# Fitting an antibody Fv to a dinitrogenase iron-molybdenum cofactor biosynthesis domain

This site mixes branched hydrophobic side chains on a strand with an asparagine-bearing loop and a helix carrying an aspartate. A binder has to cover the greasy parts without leaving the polar groups unpaired. The target is a dinitrogenase iron-molybdenum cofactor biosynthesis domain-containing protein from an unclassified Bacteroidota, and the sequence may be a single domain of it.

Target sequence: MIKIAIPCSCNNTIEEYFEKGQQYLLITIINNIIVNKELIKITGGCAFKTNVLEILNNHKIKLLLVNSISEKINCLLNYYGIAIIKNCKGDINNLIDLYLSGDLELLNKKELEQQIN

Starting Fv: VH: QVQLLESGGKLVKPGGSLRLSCAASGFTVDDSDMIWIRQAPGKGLEWISYIIADDDPAIYADSLMGRFTISRDNAKNSLYLQMNSLRTEDTAVYYCARLDVTYDPYLGLDVVKLHWGQGTLVTVSS VL: DIVMTQSPLSLPVTPGEPASISCRSSQSLIVRRGGSNLEWYLQKPGQSPQLLIYLASNRESGVPDRFSGSGSGTDFTLKISRVEAEDAGVYYCMQLRQVPFTFGGGTKVEIK

All structures and binding effects here are computed, not measured. Numbering is sequential along each chain, and binder residues are marked VH or VL. Each step is compared with the parent sequence, the best design up to that point.

At the start, VL Arg97 and Val99 in CDR-L3 form backbone hydrogen bonds with target Ile34, while VH Leu99 and VL Phe101 rest against target Ile33.

## 1. VL Arg32 to Tyr and VL Arg97 to Lys

Together these mutations likely leave complex formation about unchanged, so the parent sequence stays. VL Lys97 keeps the backbone bond to target Ile34 and the salt bridge to target Asp97, though it gives up arginine's contact with target Leu100. In CDR-L1, VL Arg32 lies against target Ser101, which the tyrosine only grazes. Keeping a positive charge opposite the aspartate may be why the pair is tolerated.

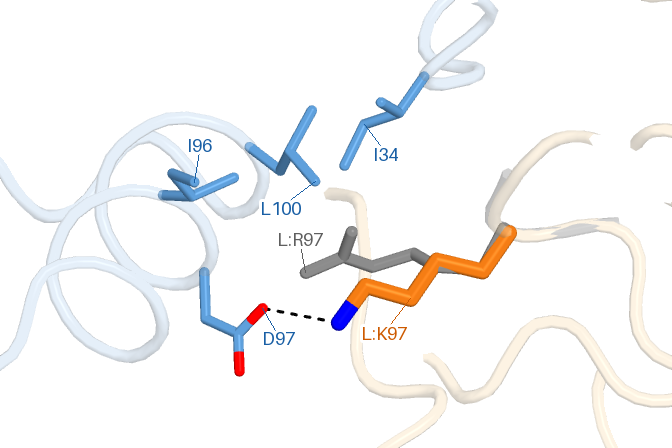
VL Arg97 to Lys, with the old side chain in gray, the new in orange and target Ile34, Ile96, Asp97 and Leu100 in blue. Here and below, any dashes link polar atoms that lie close in one sampled model; a bond that most other predictions lack is treated as absent in the text.

## 2. VH Asp33 to Glu, VH Asp54 to Glu and VH Leu109 to Met

This triple mutant is predicted to grip the target more tightly and becomes the parent sequence. In CDR-H1, VH Asp33 hydrogen-bonds to target Asn31, whereas the longer glutamate merely brushes it. The other two positions have no stable target contact before or after. The contacts do not explain the gain, and no single mutation can be credited.

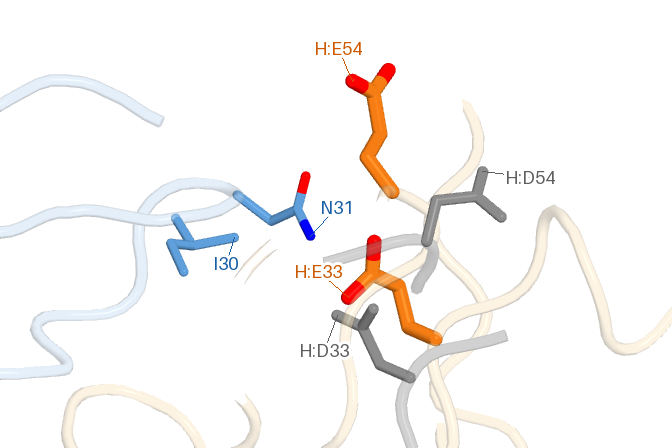
VH Asp33 to Glu and VH Asp54 to Glu, with target Ile30 and Asn31.

## 3. VH Val101 to His and VL Val99 to Ile

With both in place, predicted binding falls, and neither is kept. VH His101 in CDR-H3 retains valine's contact with target Asn31 and adds a hydrogen bond to it, as does VH Glu33. VL Ile99 preserves the backbone bond to target Ile34 and the packing against target Val35. The extra bonds may not repay the cost of taking polar groups out of water.

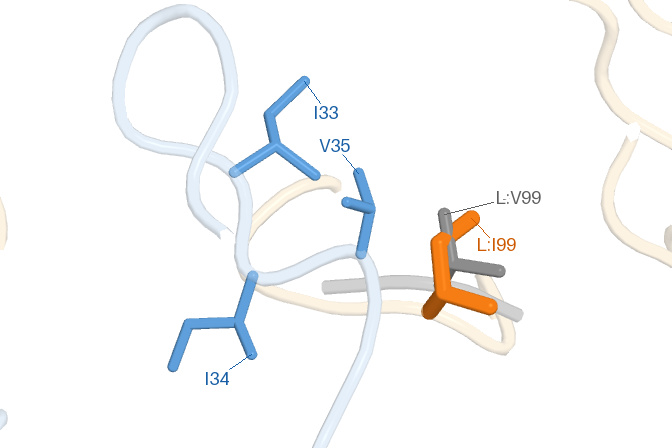
VL Val99 to Ile, with target Ile33, Ile34 and Val35.

## 4. VL Leu96 to Ile

This mutation likely has little effect on complex formation and is set aside. Both isomers make only glancing contact with target Ile33, so moving the branch point changes little.

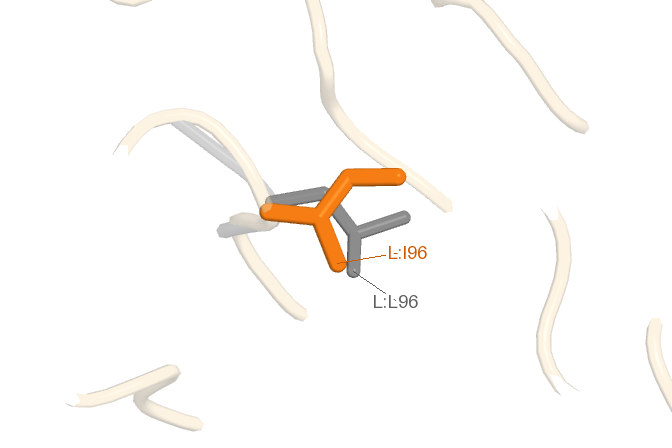
VL Leu96 to Ile, with no target residue near enough to draw.

## 5. VL Gln98 to Trp

The tryptophan form is expected to hold the target less tightly and is dropped. VL Gln98 lies against target Ile34, and the indole extends that contact to target Lys37. Despite its wider reach, a rigid ring may fit poorly between the two CDR-L3 residues that bond to the target backbone.

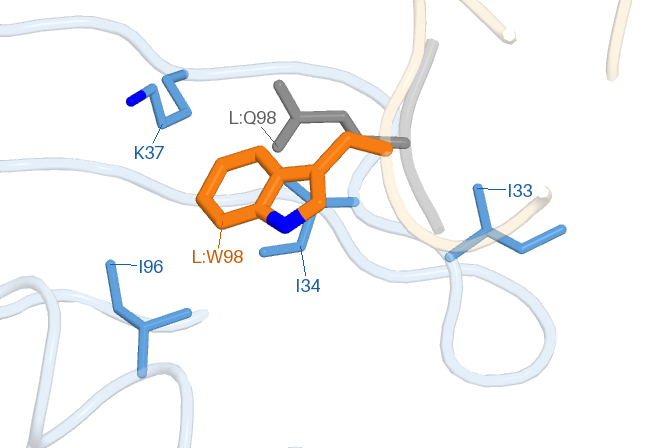
VL Gln98 to Trp, with target Ile33, Ile34, Lys37 and Ile96.

## 6. VH Asp56 to Gly and VL Asn37 to Tyr

With this pair, modelled binding rises, and both enter the parent sequence. VL Asn37 in CDR-L1 has no lasting target contact, but tyrosine hydrogen-bonds to the backbone of target Asn31 and packs against target Asn32 and Ile33. A ring tipped with a hydroxyl plausibly suits this junction of polar loop and hydrophobic strand. In CDR-H2, glycine gives up the contact of VH Asp56 with target Met1, and VH Ile59 leaves target Val35. This step cannot divide the credit between the two mutations.

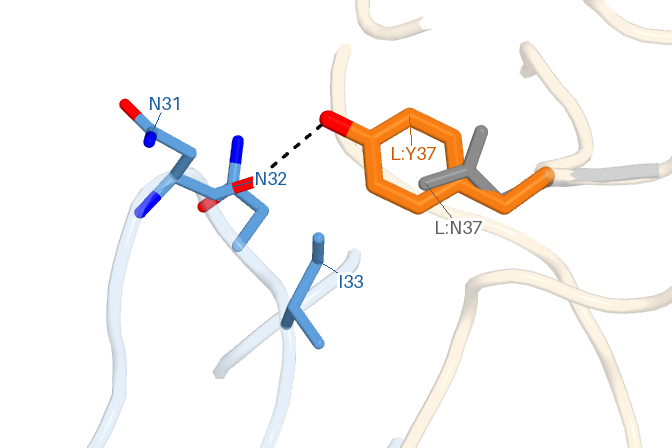
VL Asn37 to Tyr, with target Asn31, Asn32 and Ile33.

## 7. VH Gly56 to Asp

This reversion likely disfavors complex formation, so glycine stays. Neither residue holds a steady target contact here. VH Ile59 regains target Val35, while VH Glu33 loses its packing against target Ile30. Glycine therefore contributes in its own right, perhaps by letting CDR-H2 bend or by thinning out a run of acidic residues.

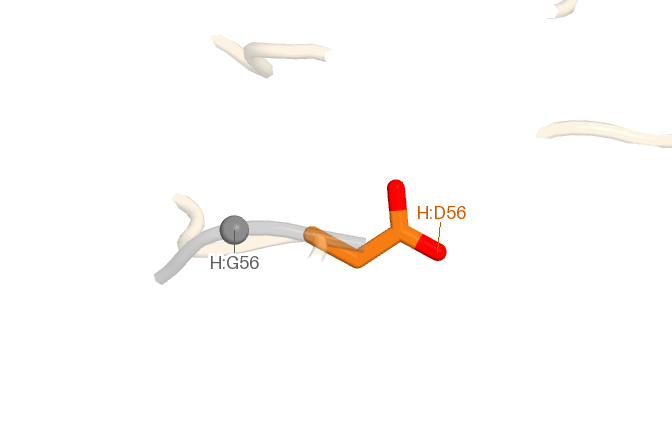
VH Gly56 to Asp, with no target residue in drawing range.

## 8. VH Pro57 to Thr

The threonine form is predicted to grip more tightly and becomes the parent sequence. Neither side chain engages the target steadily, but nearby VH Glu54 now rests against target Met1. Removing proline's backbone constraint may let CDR-H2 settle closer.

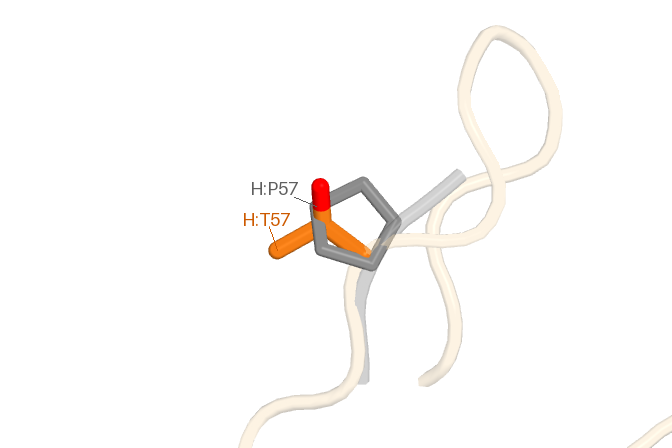
VH Pro57 to Thr, with no target residue close enough to show.

## 9. VH Asp55 to Asn, VL Arg97 to Glu and VL Phe101 to Asn

With these three, predicted binding falls steeply, and the parent sequence stands. No reliable bound arrangement emerges, so only the old contacts can guide an explanation. Glutamate would put a negative charge where VL Arg97 pairs with target Asp97, and asparagine would remove the ring of VL Phe101 from target Ile33. Either could be costly. VH Asp55 only skims target Met1 and Lys3, though its role cannot be separated.

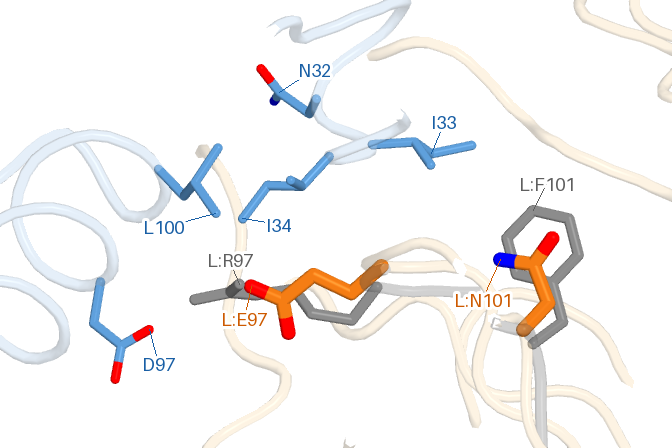
VL Arg97 to Glu and VL Phe101 to Asn, with target Asn32, Ile33, Ile34, Asp97 and Leu100.

## 10. VH Val101 to Trp and VL Arg32 to Asn

These mutations likely disfavor complex formation and are not kept. VH Val101 only grazes target Asn31, while tryptophan presses against both it and target Ile33. VH Val112 also reaches that isoleucine, but VH Leu99 loses it, so the bulk may simply displace existing packing. VL Arg32, which now lies against target Asn32, gives way to a shorter side chain with only faint contacts.

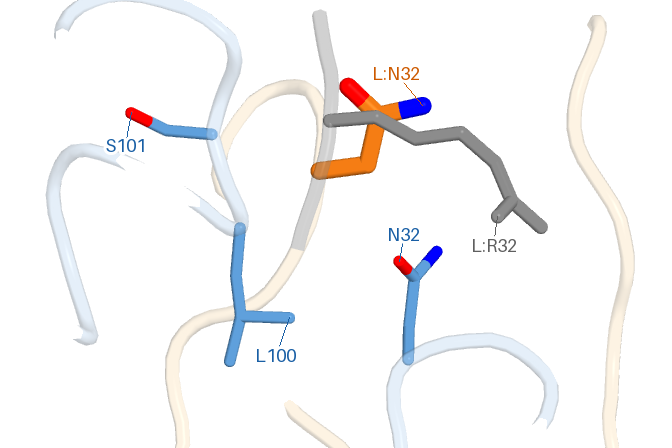
VL Arg32 to Asn, with target Asn32, Leu100 and Ser101.

## 11. VL Asn58 to Gln

The glutamine form is expected to bind about as tightly and is not adopted. Neither amide at this CDR-L2 position makes a stable target contact. VH Val112 gains packing against target Asn31, with no evident benefit.

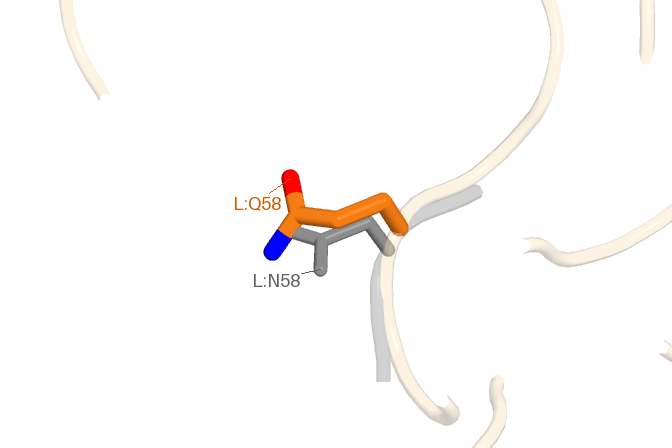
VL Asn58 to Gln, with no target residue near enough to draw.

## 12. VL Gly35 to Tyr

With tyrosine here, modelled binding stays roughly level, and the parent sequence is unchanged. Unlike VL Tyr37 in the same loop, this ring finds no steady partner on the target, which probably explains its lack of effect.

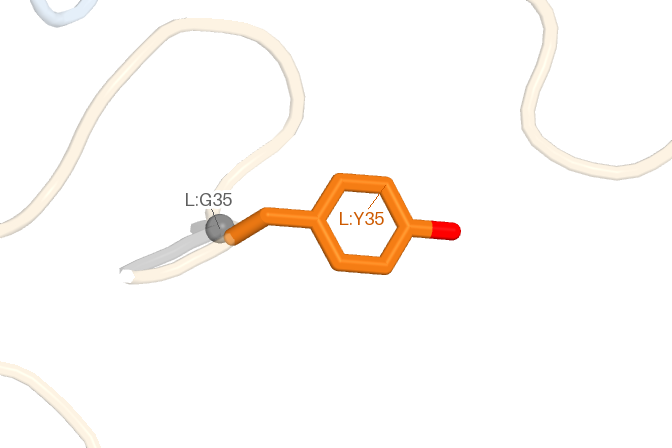
VL Gly35 to Tyr, with no target residue in drawing range.

## 13. VH Ile52 to Val, VL Tyr37 to His and VL Val99 to Tyr

This combination likely disfavors complex formation strongly and is discarded. Shortening VH Ile52 keeps its contact with target Ile30 but loses target Val35. VL His37 lacks tyrosine's bond to the target Asn31 backbone and only brushes target Asn32 and Ile33. VL Tyr99 keeps valine's contacts with target Ile34 and Val35. The two shortened side chains are plausible causes, although the added bulk could also matter.

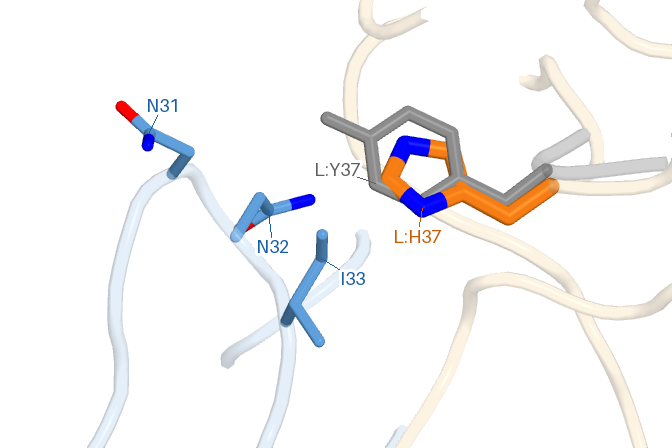
VL Tyr37 to His, with target Asn31, Asn32 and Ile33.

## 14. VL Arg32 to Ala and VL Arg97 to Asn

This double mutant is predicted to grip far less tightly and is dropped. VL Asn97 keeps the backbone bond to target Ile34 but loses both the salt bridge to target Asp97 and the contact with target Leu100. VL Ala32 barely reaches target Asn32, and VL Tyr37 loses its hydrogen bond and its packing on that residue. VH Val112 replaces VH Leu99 against target Ile33. The lost charge pair may be central, but the disruption is widespread.

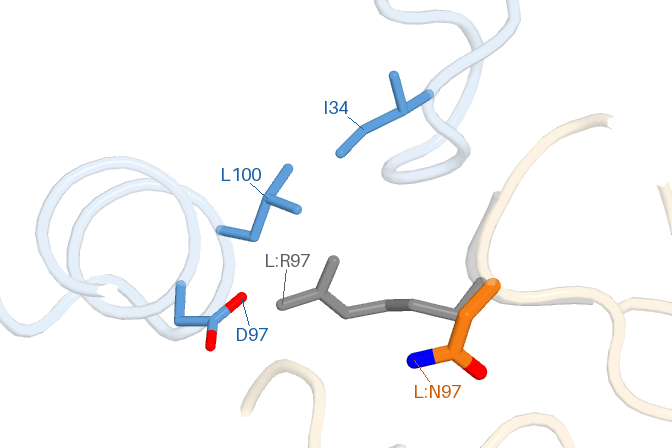
VL Arg97 to Asn, with target Ile34, Asp97 and Leu100.

## 15. VL Ile30 to Val

With valine in place, computed binding holds about level, so the parent sequence stays. Both side chains only skim target Leu100 and Ser101, leaving little for the missing methyl group to affect.

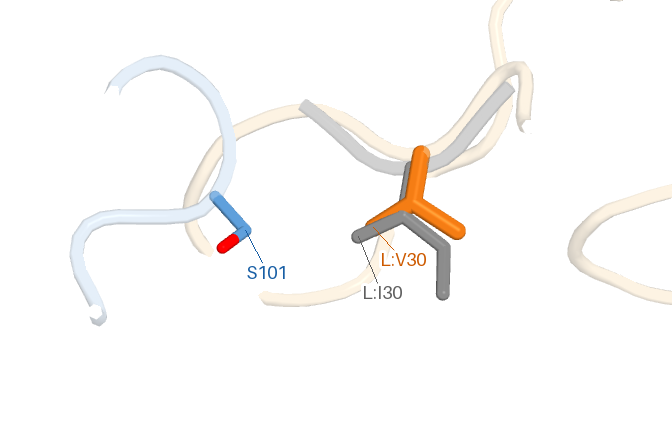
VL Ile30 to Val, with target Ser101.

## 16. VL Leu96 to Tyr

This mutation likely leaves complex formation much as it is and is set aside. Tyrosine, like leucine and isoleucine, only grazes target Ile33, suggesting a tolerant position with little to gain.

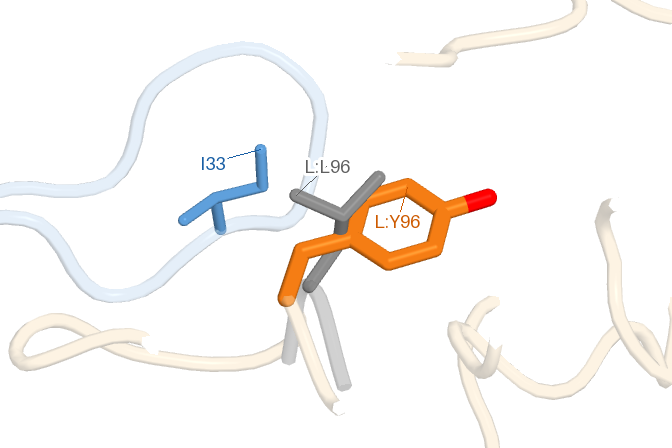
VL Leu96 to Tyr, with target Ile33.

## 17. VH Ile59 to Val and VL Arg97 to Asn

This form is expected to hold the target much less tightly and is not kept. VH Val59 shifts from target Val35 to Asn36. VL Asn97 again keeps its backbone bond while losing target Asp97 and Leu100. VH Asp110 gains a hydrogen bond to target Asn31, and VH Val112 again takes over target Ile33 from VH Leu99. Two large losses sharing VL Asn97 implicate the missing salt bridge, although neither tests it alone.

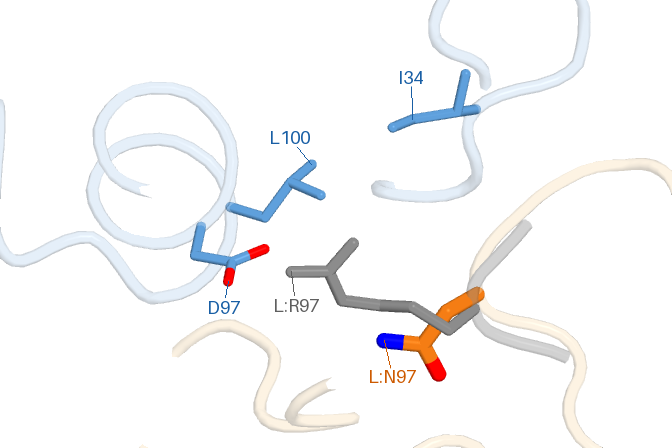
VL Arg97 to Asn, with target Ile34, Asp97 and Leu100.

## What the predictions favor

The best design is the parent sequence from step 8, carrying VH Glu33, Glu54, Gly56, Thr57 and Met109 with VL Tyr37. Its predicted binding is far better than the start's, and the modelled interface is moderately confident.

Final Fv: VH: QVQLLESGGKLVKPGGSLRLSCAASGFTVDDSEMIWIRQAPGKGLEWISYIIAEDGTAIYADSLMGRFTISRDNAKNSLYLQMNSLRTEDTAVYYCARLDVTYDPYLGMDVVKLHWGQGTLVTVSS VL: DIVMTQSPLSLPVTPGEPASISCRSSQSLIVRRGGSYLEWYLQKPGQSPQLLIYLASNRESGVPDRFSGSGSGTDFTLKISRVEAEDAGVYYCMQLRQVPFTFGGGTKVEIK

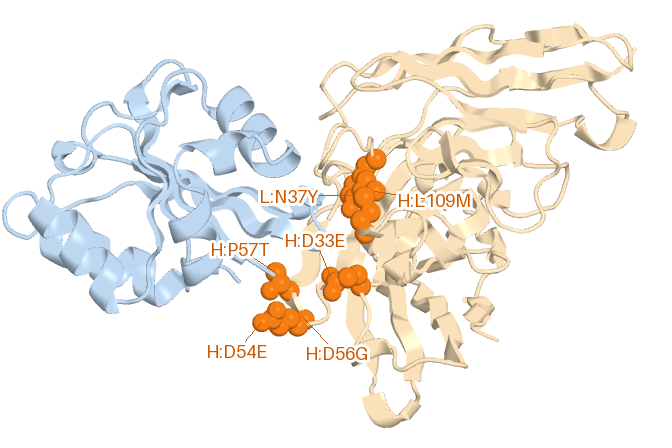
The whole final complex, with the target in pale blue, the binder in pale orange and side chains that differ from the start as orange spheres.

The predictions favor a CDR-L3 that pairs with the backbone of target Ile34 through VL Arg97 and Val99, with a long, positive side chain at VL 97 to meet target Asp97. They favor hydrophobic cover for the strand: VH Leu99 and VL Phe101 on target Ile33, and VH Tyr50, Ile52 and Ile59 with VL Val99 on target Val35. VL Tyr37 suits the neighboring loop by combining packing with a backbone hydrogen bond. In CDR-H2, VH Gly56 and Thr57 help without steady contacts, probably through loop shape.

The clearest things to avoid are tryptophan at VL 98 and a return to aspartate at VH 56. Evidence from combined mutations also argues against removing the positive charge at VL 97, shortening VL Tyr37 or the CDR-H2 isoleucines, and enlarging VH Val101 or VL Val99, even when that adds contacts.